# Substitutions in a nanobody directed at an NFACT RNA-binding domain-containing protein

Target, an NFACT RNA-binding domain-containing protein from a viral metagenome: MKTLYIDNYTYRIGANAKENDQLIESSDKLDTWFHLDDLPSCHGIINCPIDKLSKQIIYLCAINIKKNSKFKKICNVKVVYTQIENIKKTDKLGEVQLLKKCKTILV

Starting nanobody: QVQLVESGGGLVQAGGSLRLSCAASGITFEIDLMAWYRQDPGKQRALVARITRGGRAFYDDSVKGRFTISRDNAKNTVHLQMNSLKPEDTAVYYCNALFADSDKDYWGQGTQVTVSS

In silico complex, binder last:
């Protein structure tokens, strides 16, 4: 479990499928979740509602997901982000399903 | 050993179309990303388009609306449909494959695309 402090917020990144599930289970419904779009990825969660995040904080959260992936050298990787209330865990460890279309950022 | 083989390049008049194909062989892992890059003389390879296993595509701004990337996961092939070609699209085009579970990425030998006015 990696922890970053961004402004007054705590951003946590799971290191494996077990940590990713634990991170989602322990997070508030309004916390913001980050993941690579349709690529294998760690899960990142910042304890801040999506509408209170600045563009700069969103970028920092997204780039740190890419940096912790096998795709860190690829330009313009799409990162999806949404509030925890808009994702649902599946039966597979560390896997989630998106309940609606999510916001994205290129990093 | 993984090998990527491009085909479909050639000479075409401006406004015309070409379809590039790339077949991957020797695959032991699922390919997470397949892409097309271009290279101009004396420059580094530049991304043209890339596609994830689930079909999420990304395009360079210069080709949006004219080029379409697609892949067939069962055949481990990627295609680039190039429409409304311009002389500026003239380059060597390379196929690229990247695996999340490997430290290696793989490149084809390239195929020449030449667009005449």
């Amino acid at each position: 479990m990696k922890t970053l402090y961004i402004d007054n917020y705590t951003y946590r990144i799971g290191a494996n499928a077990k940590e990713n599930d634990q991170l989602i289970e322990s997070s508030d419904k309004l916390d913001t979740w980050f993941h690579l779009d349709d690529l294998p990825s760690c899960h990142g969660i910042i304890n801040c509602p999506i509408d209170k995040l600045s563009k700069q904080i969103i970028y920092l959260c997204a780039i740190n997901i890419k940096k912790n992936s096998k795709f860190k050298k690829i330009c313009n990787v799409k990162v999806v982000y949404t509030q925890i209330e808009n994702i649902k865990k599946t039966d597979k460890l560390g896997e989630v399903q998106l309940l609606k279309k999510c916001k994205t950022i290129l990093v | 050993q993984v090998q990527l083989v491009e085909s479909g390049g050639g000479l075409v008049q401006a406004g015309g179309s070409l379809r590039l194909s790339c077949a991957a062989s020797g695959i032991t892992f699922e390919i997470d990303l397949m892409a097309w890059y271009r290279q101009d003389p004396g420059k580094q390879r530049a991304l043209v388009a890339r596609i994830t296993r689930g079909g999420r595509a990304f395009y360079d701004d210069s080709v949006k609306g004219r080029f379409t990337i697609s892949r067939d996961n069962a055949k481990n092939t990627v295609h680039l449909q190039m429409n409304s070609l311009k002389p500026e699209d003239t380059a060597v085009y390379y196929c690229n494959a990247l695996f999340a579970d490997s430290d290696k990425d793989y490149w084809g030998q390239g195929t020449q695309v030449t667009v005449s006015s």

The site lay mostly in target loops. One stretch presented acidic D37 and D38 beside L39 and P40. Another placed hydrophobic F71 and I74 among K70, K73, C75 and N76, with strand residues K78 and L106 nearby.

In the starting nanobody, CDR2 engaged the aspartates and the target segment from I74 to N76, while CDR1 and CDR3 converged on target F71. Residues are numbered sequentially along each chain, not by an antibody scheme. All structures, and all verdicts of stronger, weaker or unchanged binding, came from computation rather than measurement. Each candidate was compared with its parent, the best design up to that point.

## F58→L

Replacing F58 in CDR2 with leucine was predicted to leave the stability of the complex about the same. The phenylalanine had rested against target N76. Leucine could not be placed reliably, but the result suggested that an aromatic ring was dispensable here. The starting design remained the parent.

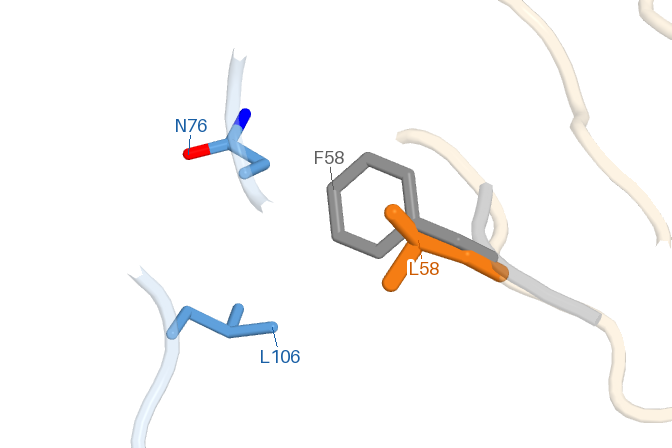
F58→L near target N76 and L106, with the old side chain gray, the new one orange and target residues blue. Each close-up shows one of several predicted models, with close polar atoms joined by dashes; some don't hold up in repeat predictions, and the text doesn't count them.

## F58→S

Serine at the same position was predicted to destabilize the complex. Its contacts were uncertain, although so small and polar a side chain probably could not cover target N76 as phenylalanine had.

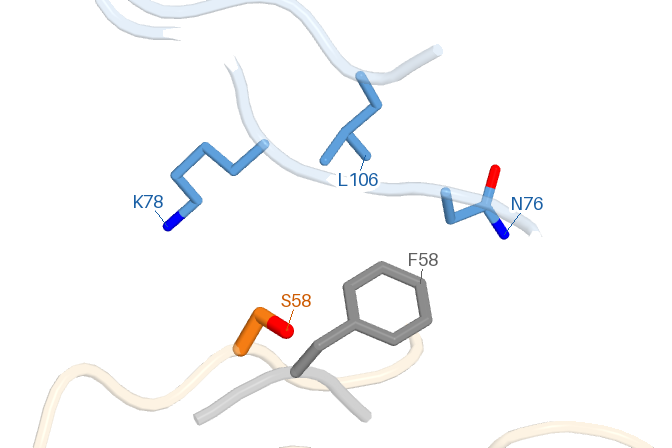
F58→S with target N76, K78 and L106.

## F58→I/S102→I

Together, F58→I and S102→I were predicted to stabilize the complex. The branched, nonpolar I58 kept the contact with target N76 and also reached K78, whereas CDR3 position 102 had no persistent partner before or after.

Elsewhere, binder D101 gained a salt bridge to target K70, and binder D103 gained one to K73. Binder D32 and R56 lost their packing against target P40 and D37, respectively. Better charge pairing may have outweighed these losses, but neither substitution could be credited alone. This candidate became the parent.

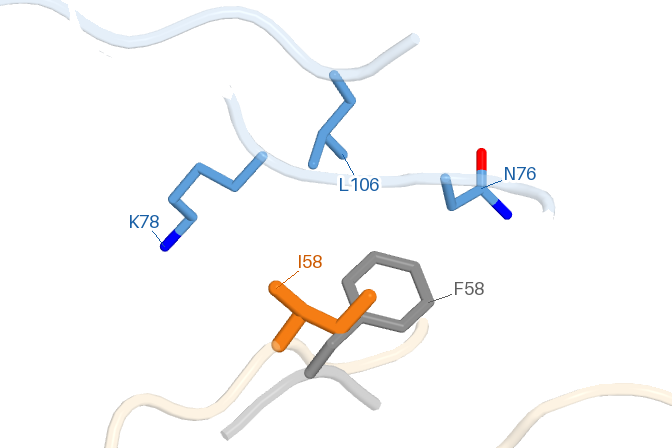
F58→I with target N76, K78 and L106.

## T52→I/D103→L

The candidate carrying T52→I and D103→L was predicted to destabilize the complex severely. In the parent, T52 of CDR2 hydrogen-bonded to target D38 and lay against D38 and L39, while D103 of CDR3 paired with target K73. The new residues had no dependable placement, but neither hydrocarbon side chain could have supplied the polar bond it replaced.

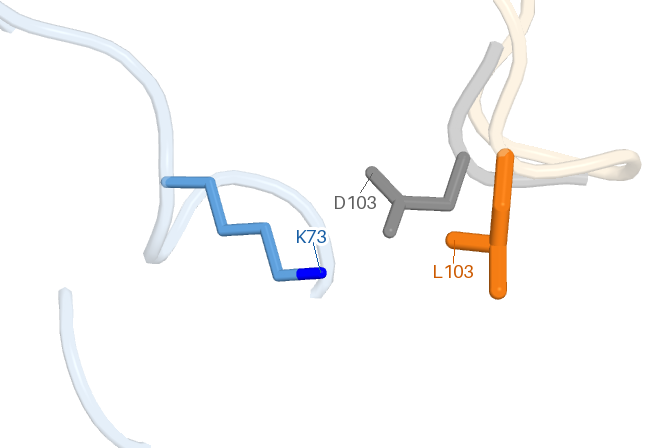
D103→L near target K73, with the candidate laid onto the parent's pose.

## T52→H

T52→H alone was predicted to destabilize the complex greatly. Although histidine can form hydrogen bonds, its ring probably could not reproduce the fit of the compact threonine against target D38 and L39. The model did not settle its position.

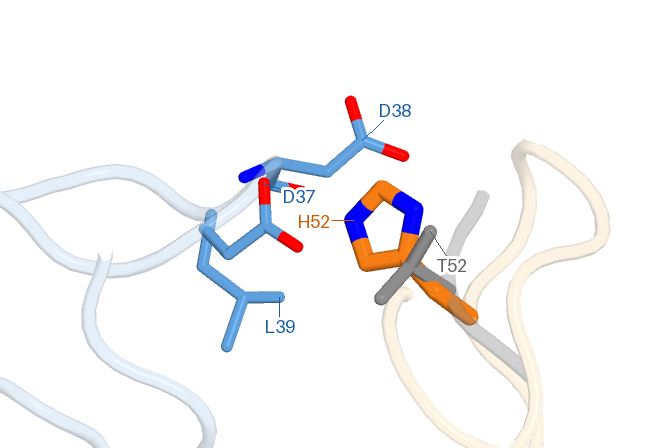
T52→H with target D37, D38 and L39.

## L33→W/R50→M

Strong destabilization was predicted for L33→W with R50→M. L33 in CDR1 had touched target F71, and R50 in CDR2 had hydrogen-bonded to the backbone of target C75 and N76. Methionine lacks arginine's hydrogen-bond donors, and tryptophan may have crowded F71. The new geometry was unresolved, and either change could have been responsible.

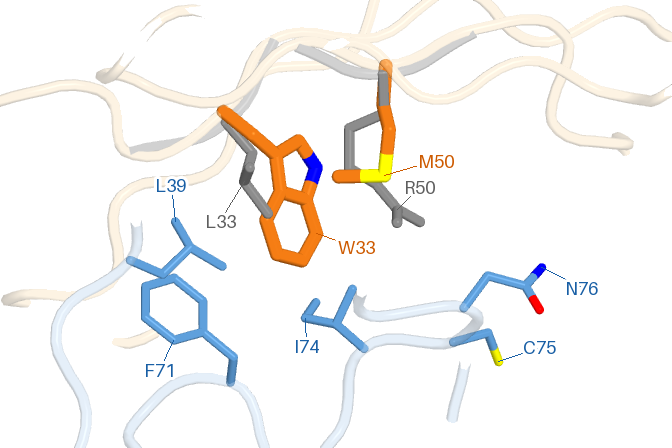
L33→W/R50→M laid onto the parent's pose, with target L39, F71, I74, C75 and N76.

## T52→A

Shortening T52 to alanine was predicted to destabilize the complex sharply. Alanine was not located with confidence, but it is too small for crowding to be a likely cause. Since both a larger and a smaller residue fared badly, the position appeared to need threonine's combination of shape and a hydroxyl for target D38.

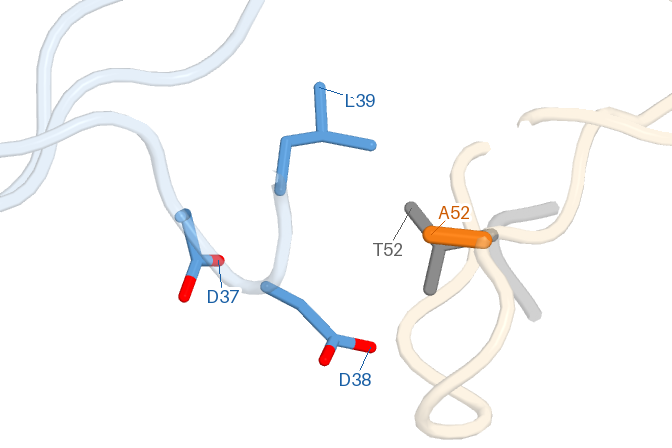
T52→A with target D37, D38 and L39.

## R56→S

The CDR2 substitution R56→S was predicted to stabilize the complex. Arginine had formed a salt bridge with target D37 and leaned on D38, whereas serine simply hydrogen-bonded to D37. An exposed salt bridge can yield little once a long side chain has been immobilized and partly stripped of water, so serine may have engaged D37 at lower cost. S56 was carried forward.

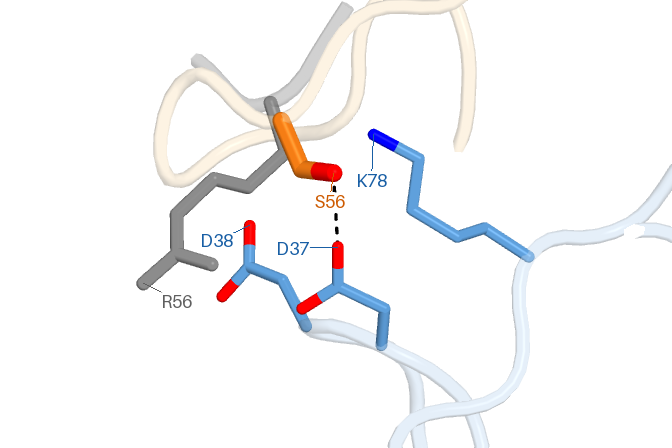
R56→S with target D37, D38 and K78.

## S56→T

Changing the new serine to threonine was predicted to destabilize the complex. The hydrogen bond to target D37 gave way to packing against D38, with side-chain and backbone hydrogen bonds to that residue. Meanwhile, binder T52 lost its packing against D38 and binder G54 lost its backbone hydrogen bond to it. Threonine seemed to gain contacts at its neighbours' expense.

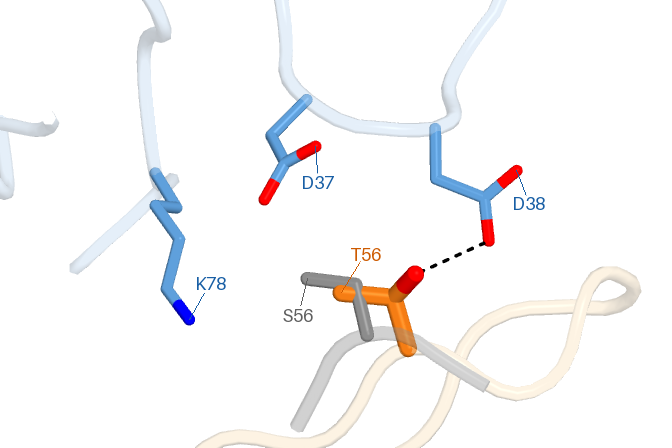
S56→T with target D37, D38 and K78.

## I58→W/D101→E

Combining I58→W with D101→E was predicted to destabilize the complex markedly. Tryptophan retained the contact with target N76 and added L106, and glutamate preserved the salt bridge to target K70. The contacts therefore did not explain the result.

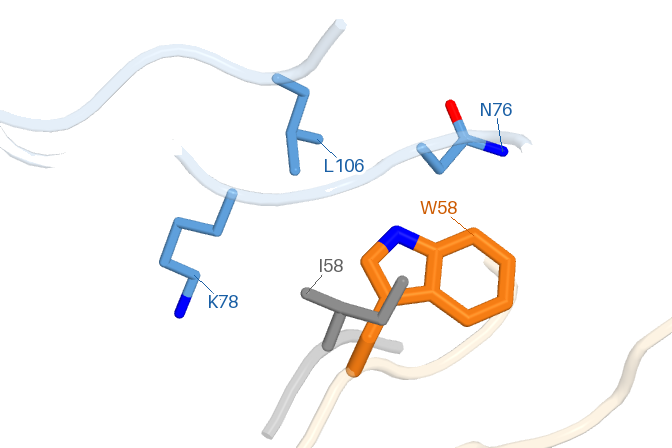
I58→W with target N76, K78 and L106.

## R53→N/S56→N

Two CDR2 substitutions, R53→N and S56→N, were predicted to destabilize the complex greatly. R53 had only grazed target D38, and N53 found no lasting partner. N56 kept the hydrogen bond to target D37 while pressing against D38, and binder D101 gained packing against target K70. Removing a positive charge near the aspartates may have contributed, although R53→N was not examined alone.

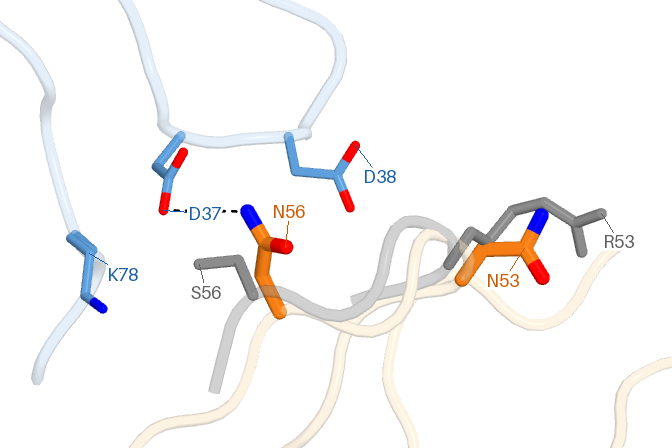
R53→N/S56→N with target D37, D38 and K78.

## A100→W

In CDR3, A100→W was predicted to destabilize the complex severely. The alanine had nestled against target K70 and F71. No reliable arrangement emerged for tryptophan, whose indole was probably too large for a space that suited a methyl group.

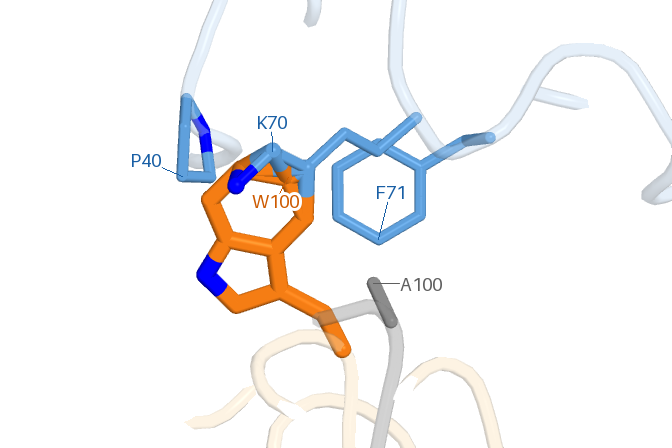
A100→W with target P40, K70 and F71.

## E30→R/S56→T

The prediction for E30→R with S56→T was a less stable complex. Position 30 in CDR1 made no sustained target contact with either charge. T56 again traded target D37 for D38, which lost its packing with binder T52 and its backbone hydrogen bond with binder G54. Binder D103 gained packing against target K73, but the outcome resembled that of S56→T alone.

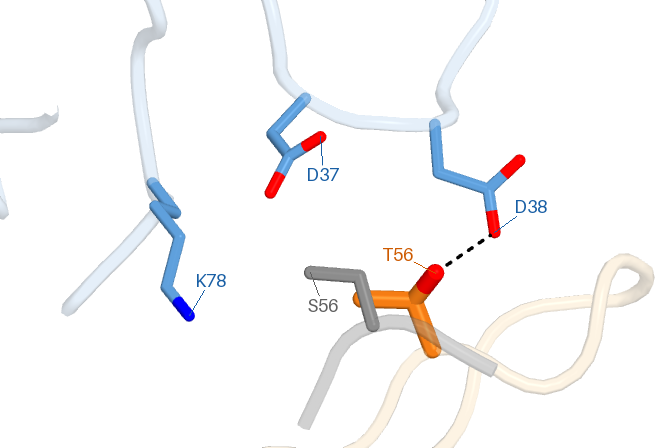
S56→T with target D37, D38 and K78.

## L98→F

Phenylalanine in place of L98 in CDR3 was predicted to stabilize the complex. Both residues contacted target F71 and I74, but after the change binder L33 also reached I74. The broader aromatic side chain plausibly filled out this hydrophobic cluster, improving the fit to the same partners. This candidate became the parent.

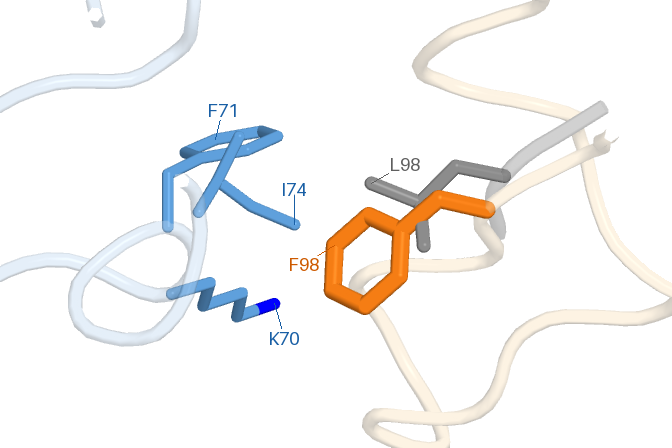
L98→F with target K70, F71 and I74.

## S56→R/D103→V

S56→R together with D103→V was predicted to destabilize the complex strongly. Arginine recovered its salt bridge to target D37 and its contact with D38. Valine lay against target K70 but could not maintain the bridge to K73, and the bridge from binder D101 to K70 also disappeared. Losing the acidic partners of both lysines was probably costly.

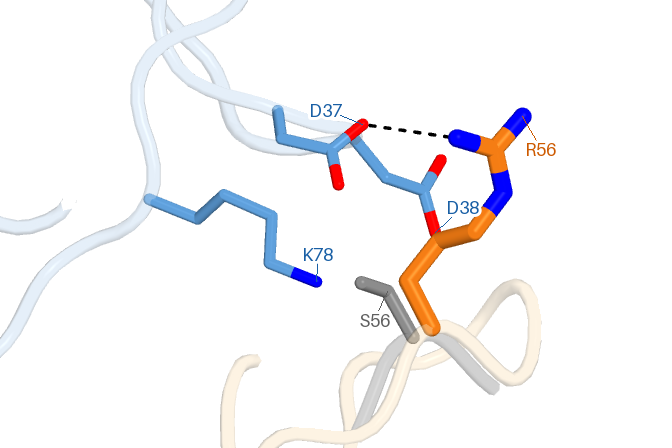
S56→R with target D37, D38 and K78.

## S56→N

On its own, S56→N was predicted to destabilize the complex. Asparagine held the hydrogen bond to target D37 and moved against D38, which lost its packing with binder T52. Target K73 gained a contact with binder F98 and a backbone hydrogen bond with binder D103, but these apparently did not compensate.

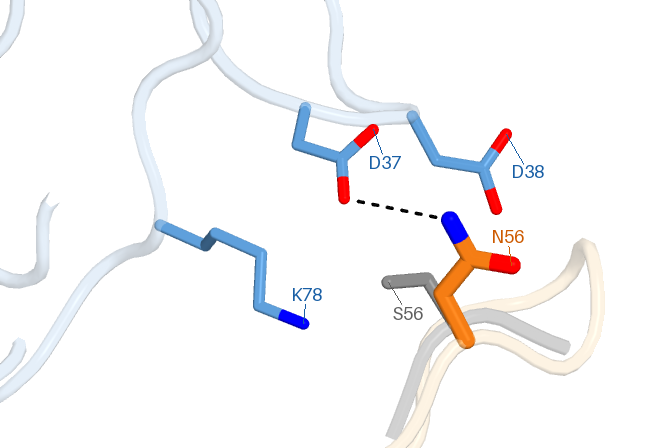
S56→N with target D37, D38 and K78.

## T52→H/I58→L

A large destabilization was predicted for T52→H with I58→L. The parent's T52 had engaged target D38 and L39, and its I58 had covered target N76, but the placement of both replacements was uncertain. Histidine was the likelier cause, having been strongly unfavorable alone, whereas leucine had earlier matched phenylalanine at position 58.

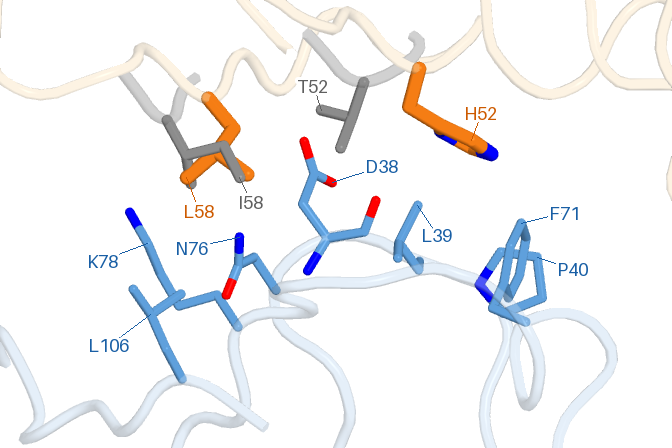
T52→H/I58→L with target D38, L39, P40, F71, N76, K78 and L106.

## S56→R

The single reversion S56→R was predicted to destabilize the complex. Arginine formed a salt bridge with target D37 and lay across D37 and D38, while binder F98 and D103 added contacts with target K73. Once again, extra contacts did not mean a better design. The penalty was smaller than for S56→R/D103→V, which supported a contribution from D103.

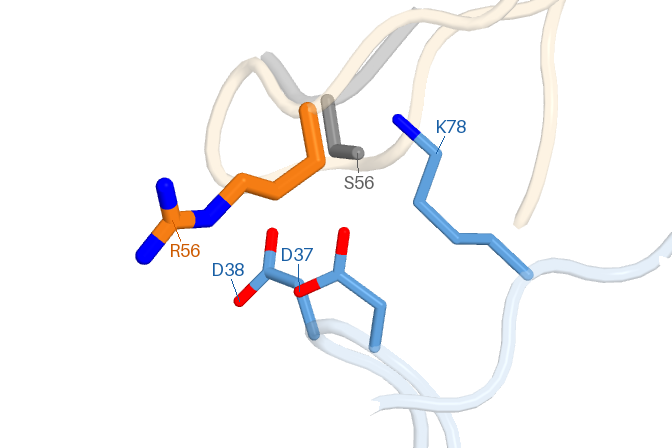
S56→R with target D37, D38 and K78.

## The resulting design and what the target favors

The best design was the L98→F candidate, which carried R56→S/F58→I/L98→F/S102→I relative to the start. Its complex was predicted to be far more stable than the starting one, although confidence in the modelled interface was moderate.

Final nanobody: QVQLVESGGGLVQAGGSLRLSCAASGITFEIDLMAWYRQDPGKQRALVARITRGGSAIYDDSVKGRFTISRDNAKNTVHLQMNSLKPEDTAVYYCNAFFADIDKDYWGQGTQVTVSS

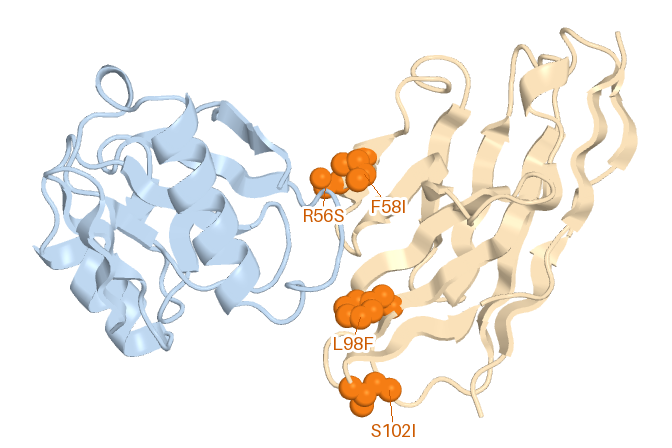
The final complex, with the target pale blue, the binder pale orange and side chains that differ from the start as orange spheres.

The predictions favored a binder that covered target F71 and I74 with closely fitting hydrophobic residues, namely phenylalanine at 98, leucine at 33 and a small alanine at 100. Beside this cluster, aspartates at 101 and 103 paired with target K70 and K73. Binder R50 supplied hydrogen bonds to the backbone of target C75 and N76, and a medium-sized nonpolar residue suited position 58, although the benefit of I58 was never separated from that of I102.

At the acidic loop, the predictions favored small, well-placed polar groups, with binder T52 and the G54 backbone engaging target D38 and binder S56 engaging D37. They disfavored replacing T52, enlarging S56, putting serine at 58 or tryptophan at 100, and removing the charge at 103. Tryptophan at 33 or 58 was also suspect, though each appeared only alongside another substitution.